A surface that mixes charged and hydrophobic side chains poses an awkward problem: a binder has to cover the greasy patches without stripping water from charges it cannot pair. Here that surface spans helices, strands and loops of the protein with UniProt accession C3MJB8, and the binder is an antibody Fv. All structures and effects on binding are computed, not measured.

Target sequence: MRIKNKIKKRIIELIELAYITARKGDLELAREYIKLAEMYSRKGRIKIPLKYKRMFCRKCYTPLITGVTERRRIRSKILIRTCLICNWQRRYVLSRNKGSNKEN

Starting Fv: VH: EVQLLESGGDLVQPGGSLRLSCAASGFTFSDYAMSWVRQAPGKGLEWVSWISGYGYSTDYADSVKGRFTISRDNSQNTLYLQMNSLRVEDTAVYICAREDYDFWSGYYYFDHWGQGTLVTVSS VL: DIQMTQSPSSLSASVGDRVTITCRASQSISSYLAWFQQKPGKAPKSLIYAASSRQSKVPTQFSGSGSGTDFTLTISSLQPEDFATYYCQQSYSTPLTFGGGTKVEIK

Predicted structure:
Amino acid sequence: MRIKNKIKKRIIELIELAYITARKGDLELAREYIKLAEMYSRKGRIKIPLKYKRMFCRKCYTPLITGVTERRRIRSKILIRTCLICNWQRRYVLSRNKGSNKEN
Amino acid sequence: EVQLLESGGDLVQPGGSLRLSCAASGFTFSDYAMSWVRQAPGKGLEWVSWISGYGYSTDYADSVKGRFTISRDNSQNTLYLQMNSLRVEDTAVYICAREDYDFWSGYYYFDHWGQGTLVTVSS
Amino acid sequence: DIQMTQSPSSLSASVGDRVTITCRASQSISSYLAWFQQKPGKAPKSLIYAASSRQSKVPTQFSGSGSGTDFTLTISSLQPEDFATYYCQQSYSTPLTFGGGTKVEIK
């Protein structure tokens, strides 16, 4: 297995670990895992898959857990996600088919 | 079409071991987290174990922790449950379930289930 | 662990009746609640996720409501094919837990 594949595996592991850690309430440790994943991505020049990029706040690096660390509102085919920690918002125009993880 | 087919259920003695398989087809297997859920004869559903799409994260019900191991081989589109130190109370139909994510709502949910495979643990 | 209390455990109803099944969580689970249908000898079938979102191809007589601790599955007009056992399930935290089930019998 090539070095780049091992680094990509580590990035995904860290983001998944961050989400679980945040669900258990340790947001500070969860943010450190995300920051480390971002560092591996930057230094290795390895793109984080879109699915995982959308799992955390891009401003404060808090994992986004619906109804806990983020609020979602849908208005006229636009999804607005608000980080409840830092109030950063991101808007999405949604047209994907239901029941699919095609973004990976 | 999405298909999940369990196999490997058998009659085993207490203390024995068994490995279950769930063959997946009709979707990109590595995109989906998976669970094992069991149902004792005439009883309700009980969650057993969960594994992430790439297999880096796992979780277990307390009743099986340390005895059961969930794993997956994404190159073979197959989910596994290794069951060791089996007990009579592990007797159940074991069902694999696929977890999907609705980005629109932000919630994870089981969207497809297999038919199950029967494990019987008795002397 | 989050315990899910489902009621009633069974009921009998006629075709066309409105049926209501309730599910109570031992702590708040926000909207992390799903409903499943299971017919004898068959795999479970997913009906509702996120408390109120109907899965694709699920008939419109099925609807879900609630948030927090109290949730309801409603079958607005019971059909002959709706004879089954219904389960709620929380996905707020592991271990994932199911309600005890509600057996719906059509007379």

Antibody residues carry H: or L: for the heavy or light chain, target residues have no prefix, and numbering is sequential along each chain. Each variant is made from the best design so far, the template.

The first variant is H:Tyr54Ser + H:Phe103Tyr. H:Tyr54 rests against Ile12 and Tyr52, while H:Phe103 sits among Arg54, Leu79, Arg81 and Tyr92, its backbone hydrogen-bonded to Arg72. The modelled interaction gets stronger, and both swaps enter the template. The serine hydrogen-bonds to Glu16, and the new tyrosine bonds to Arg54 while keeping Leu79 and Arg72. A small hydroxyl donor plausibly suits the Glu16 carboxylate, but either swap could be responsible.

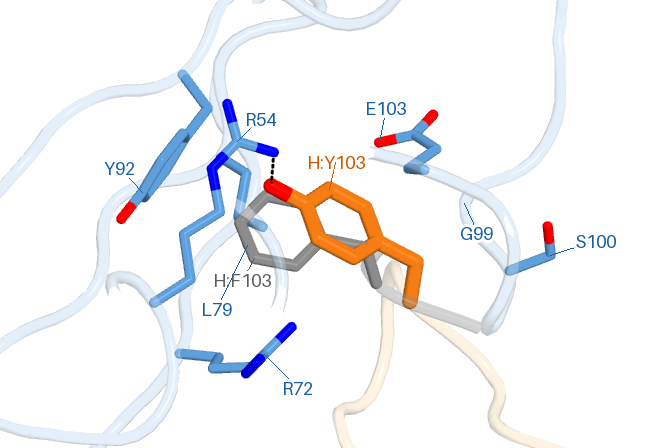
H:Phe103Tyr near Arg54, Arg72, Leu79 and Tyr92, with the old side chain gray, the new one orange and target residues blue. The close-ups each come from a single predicted structure, whose polar contacts are dashed; only those that persist from model to model count as bonds in the text.

H:Ser54Lys + H:Tyr103Phe replaces the side chains bonded to Glu16 and Arg54. This scores slightly below the template and is dropped. Phenylalanine regains Tyr92, but lysine loses the Glu16 bond and only grazes Tyr52. Despite its complementary charge, it may be too long to use the serine's partner.

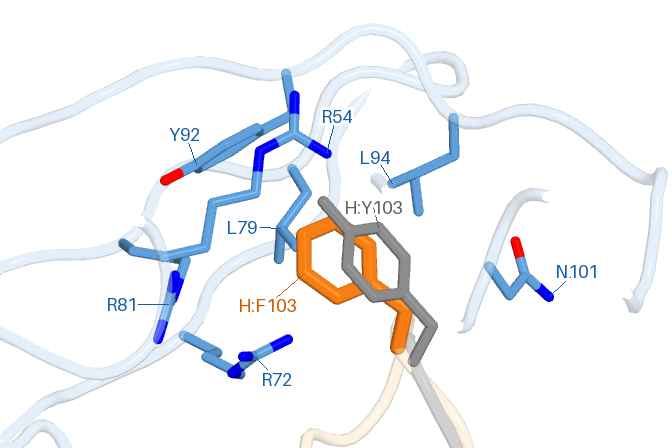
H:Tyr103Phe among Arg54, Leu79, Arg81 and Tyr92.

H:Tyr103Phe + L:Thr94Tyr again removes the hydroxyl bonded to Arg54, this time also replacing a threonine that just brushes Lys24. The modelled interaction is slightly stronger, making this the template. Phenylalanine nestles against Arg54, Leu79, Arg81 and Tyr92, L:Tyr94 covers Ile20, and the H:Ser54 backbone bonds to Glu16. Better nonpolar packing by either ring could explain the gain.

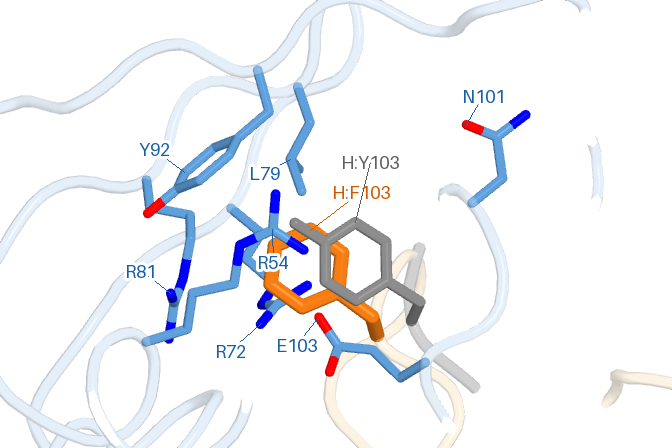
H:Tyr103Phe with Arg54, Arg72, Leu79, Arg81 and Tyr92.

In H:Asp102Glu + L:Tyr94Thr, the outgoing aspartate has no stable partner and the tyrosine lies on Ile20. The variant scores level with the template, which stays. Glutamate reaches Ser100 with a hydrogen bond, while threonine gives up Ile20. The effects may cancel, or both may be small.

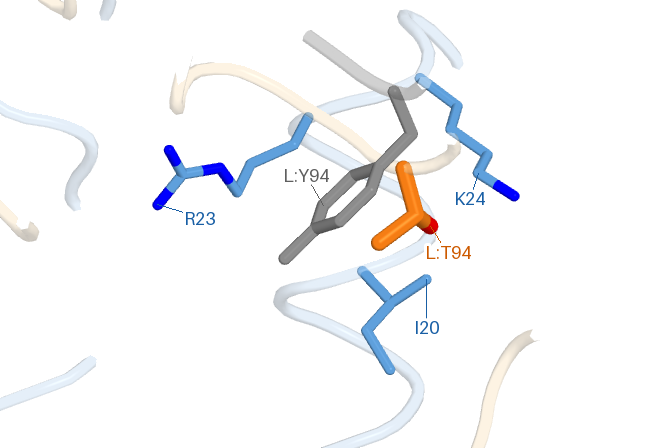
L:Tyr94Thr beside Ile20, Arg23 and Lys24.

L:Tyr92His alters a CDR-L3 residue whose ring leans on Val68 and whose backbone bonds to Arg23. The modelled interaction is essentially unchanged, and the swap is not kept. Histidine preserves the backbone bond but loses the Val68 packing, which therefore seems to contribute little.

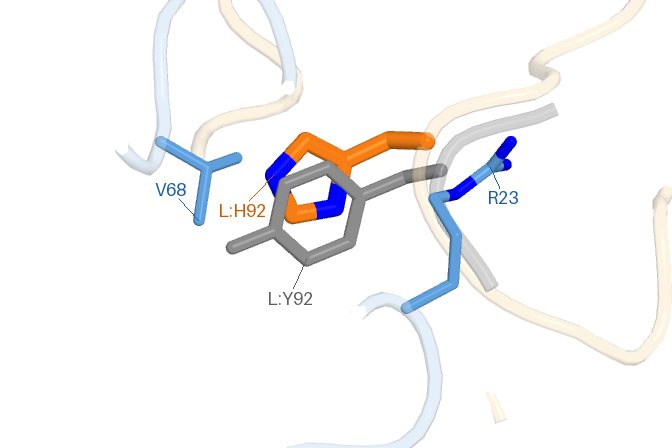
L:Tyr92His next to Arg23 and Val68.

H:Tyr107Phe + L:Tyr94Thr changes the tyrosines lying against Thr66 and Ile20, respectively. The result is about even, so the template holds. Phenylalanine still covers Thr66, suggesting that this contact needs no hydroxyl, while threonine again lets go of Ile20.

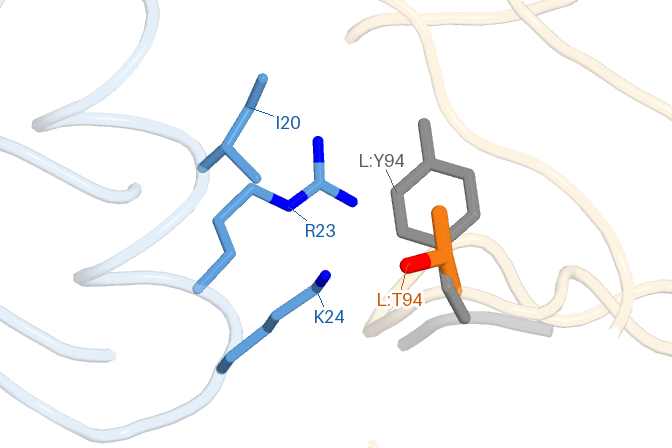
L:Tyr94Thr and the target's Ile20, Arg23 and Lys24.

H:Asp31Trp + L:Tyr94Thr combines the same swap at the Ile20 contact with one at a residue whose backbone bonds to Lys51. It scores neither clearly above nor below the template and is set aside. Tryptophan retains that bond, as a main-chain contact allows, and adds packing against Lys102. That residue lies near the target's C-terminus, where mobility might make contacts worth little.

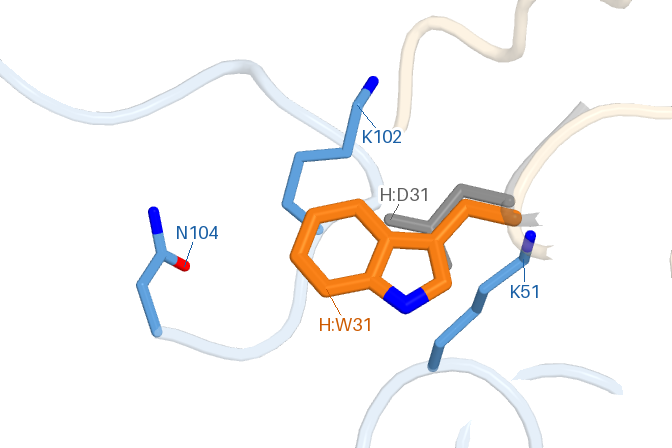
H:Asp31Trp with Lys51, Lys102 and Asn104.

L:Ser93Asn + L:Tyr94Thr changes neighbours in CDR-L3, a serine that scarcely reaches Arg23 and the tyrosine on Ile20. The pair scores slightly above the template and replaces it. Asparagine lies along Arg23 and hydrogen-bonds to its backbone. Since restoring threonine brings no gain in the other pairings, the longer reach of the amide is the likelier cause, though it is not tested alone.

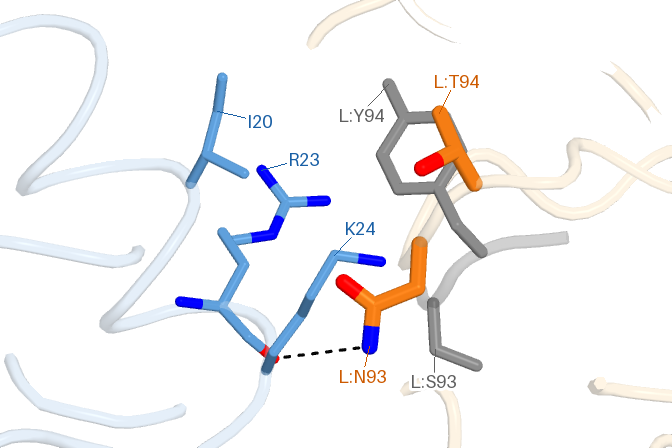
L:Ser93Asn + L:Tyr94Thr beside Ile20, Arg23 and Lys24.

H:Ala33Gln + L:Asn93Ser replaces an alanine in marginal contact with Asn104 and the asparagine on Arg23. Little changes in the modelled interaction, and neither swap is adopted. Glutamine finds no lasting partner and serine largely releases Arg23. Elsewhere, H:Asp59 forms a salt bridge with Lys24 and H:Trp50 meets Ile20, which may compensate.

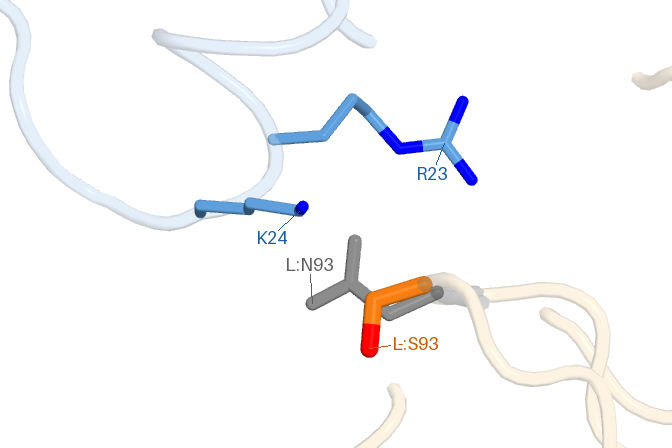
L:Asn93Ser near Arg23 and Lys24.

H:Asp59Glu + H:Ser105His acts on loosely engaged residues: in the template, the aspartate only skims Lys24, and the serine does the same at Thr66 and Arg72. The modelled interaction strengthens, and both swaps are carried forward. Glutamate makes a salt bridge with Lys24, whereas histidine only brushes Thr66, Arg72 and Ile74. The Fv also shifts, bringing H:Trp50 onto Ile20 and taking H:Tyr56 off Lys9 and Ile12. An extra methylene plausibly puts the carboxylate within easy reach of the lysine, but histidine's share in the change cannot be separated.

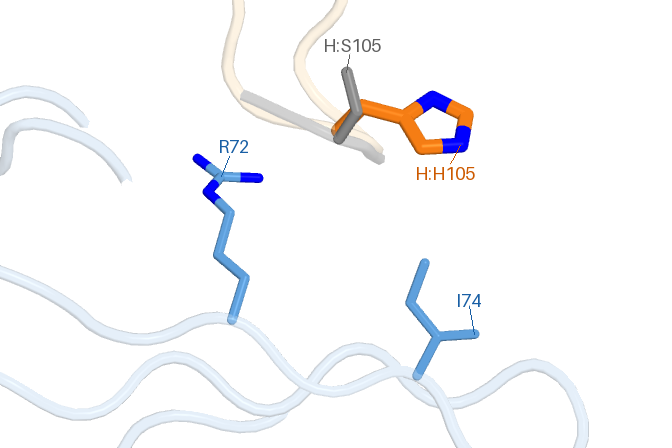
H:Ser105His alongside Arg72 and Ile74.

H:Ser57Glu + H:Phe103Gln replaces a serine at the fringe of Glu16, Leu17 and Ile20, and the ring seated among Arg54, Leu79, Arg81 and Tyr92. The modelled interaction gets weaker, so the template stands. In a shifted pose, glutamine keeps the Arg72 backbone bond but leaves the ring's seat for Asn97 and Asn101. Glutamate presses against Glu16, Leu17 and Ile20, and H:Ser54 loses its backbone bond to Glu16. Lost aromatic packing and repulsion between carboxylates are both plausible costs.

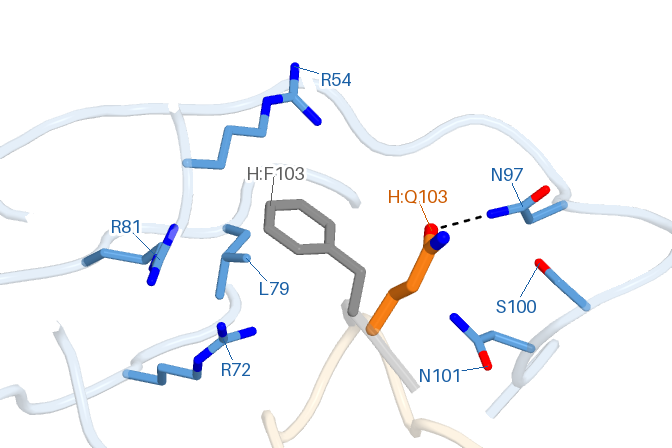
H:Phe103Gln with Arg54, Arg72, Leu79, Arg81, Asn97 and Asn101.

In H:His105Gln + L:Ser30Arg + L:Tyr32Trp, the histidine lightly touches Thr66, Arg72 and Ile74, the serine has no regular partner, and the tyrosine lies on Thr66 and bonds to its backbone. The variant scores on a par with the template and is not retained. Arginine bonds to the Gly67 backbone and covers Val68, tryptophan adds Arg23 to the Thr66 contacts, and glutamine stays peripheral. Losses elsewhere, including H:Trp50 on Ile20, may offset this broader CDR-L1 footprint.

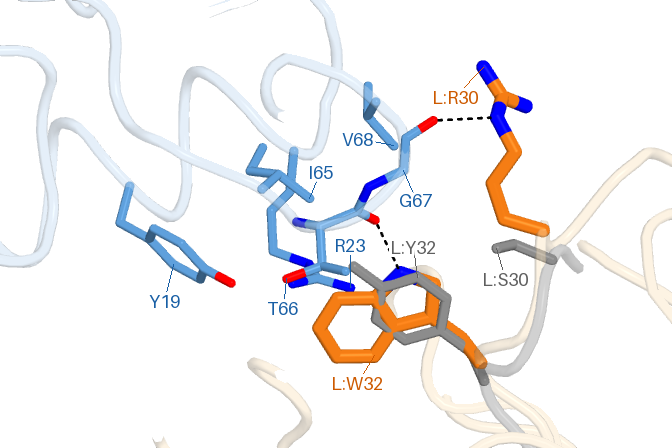
L:Ser30Arg + L:Tyr32Trp near Arg23, Thr66, Gly67 and Val68.

L:Tyr32Trp alone isolates the change of ring against Thr66. The modelled interaction holds steady, and tyrosine stays. The indole keeps the bond to the Thr66 backbone and spreads onto Arg23 and Ile65. The contacts do not explain why this extra packing earns nothing.

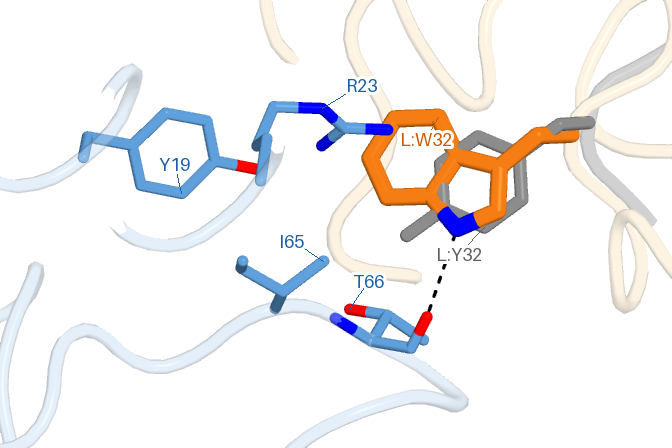
L:Tyr32Trp with Tyr19, Arg23, Ile65 and Thr66.

H:Glu59Asp + H:His105Thr + L:Asn93Ser shortens the acid paired with Lys24, and replaces both the histidine near Thr66, Arg72 and Ile74 and an asparagine that now only grazes Arg23. It scores below the template and is discarded. Aspartate has no stable contact, while threonine and serine remain marginal. The missing salt bridge is the likeliest cause. Aspartate does reach Lys24 in an earlier variant, so it seems a less dependable partner rather than an impossible one.

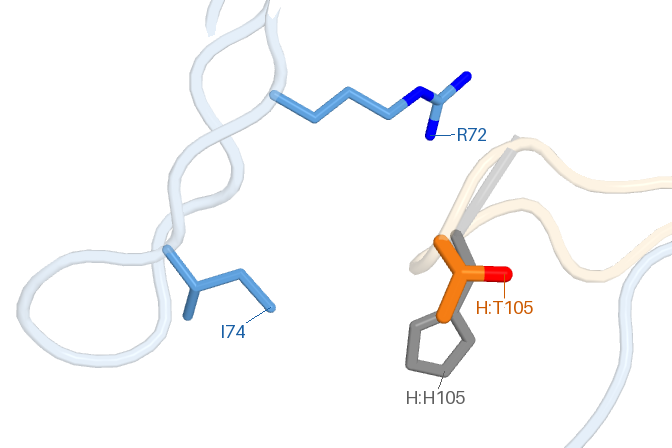
H:His105Thr beside Arg72 and Ile74.

The best design overall is the starting Fv with H:Tyr54Ser + H:Asp59Glu + H:Ser105His + L:Ser93Asn. Its modelled interaction is far stronger than at the start, and its interface is predicted with confidence.

Final Fv: VH: EVQLLESGGDLVQPGGSLRLSCAASGFTFSDYAMSWVRQAPGKGLEWVSWISGSGYSTEYADSVKGRFTISRDNSQNTLYLQMNSLRVEDTAVYICAREDYDFWHGYYYFDHWGQGTLVTVSS VL: DIQMTQSPSSLSASVGDRVTITCRASQSISSYLAWFQQKPGKAPKSLIYAASSRQSKVPTQFSGSGSGTDFTLTISSLQPEDFATYYCQQSYNTPLTFGGGTKVEIK

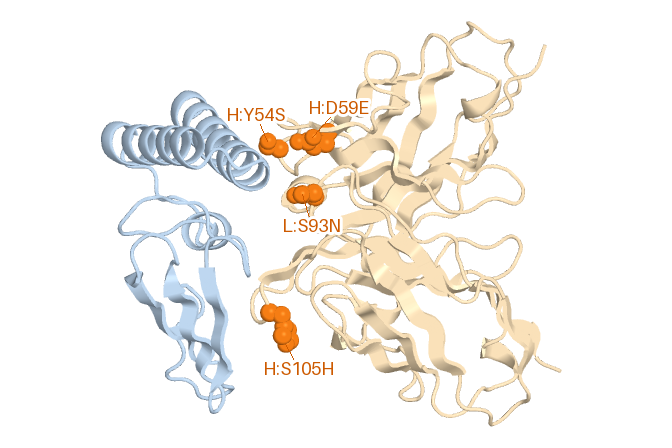
The whole final complex, with the target pale blue, the binder pale orange and side chains that differ from the start as orange spheres.

The predictions favor an aromatic CDR-H3 at the heart of the interface: H:Phe103 among Arg54, Leu79, Arg81 and Tyr92, H:Trp104 against Ile74, Lys77, Leu79 and Leu94, and H:Tyr108 on Tyr19. Hydrogen bonds to Arg72, Thr66 and Arg23, many through the antibody backbone, surround this core. Along the helical face, the preferred designs carry a small hydroxyl side chain at H:54 for Glu16, a long acid at H:59 for Lys24 and, less certainly, an amide at L:93 near Arg23. These preferences, like that for histidine at H:105, come from combined swaps.

The models argue against lysine at H:54, a shorter acid at H:59, and an acid at H:57 together with loss of the ring at H:103, again without isolating any one swap. Extra bulk in CDR-L1 and added contacts with the target's C-terminal tail bring no clear predicted benefit.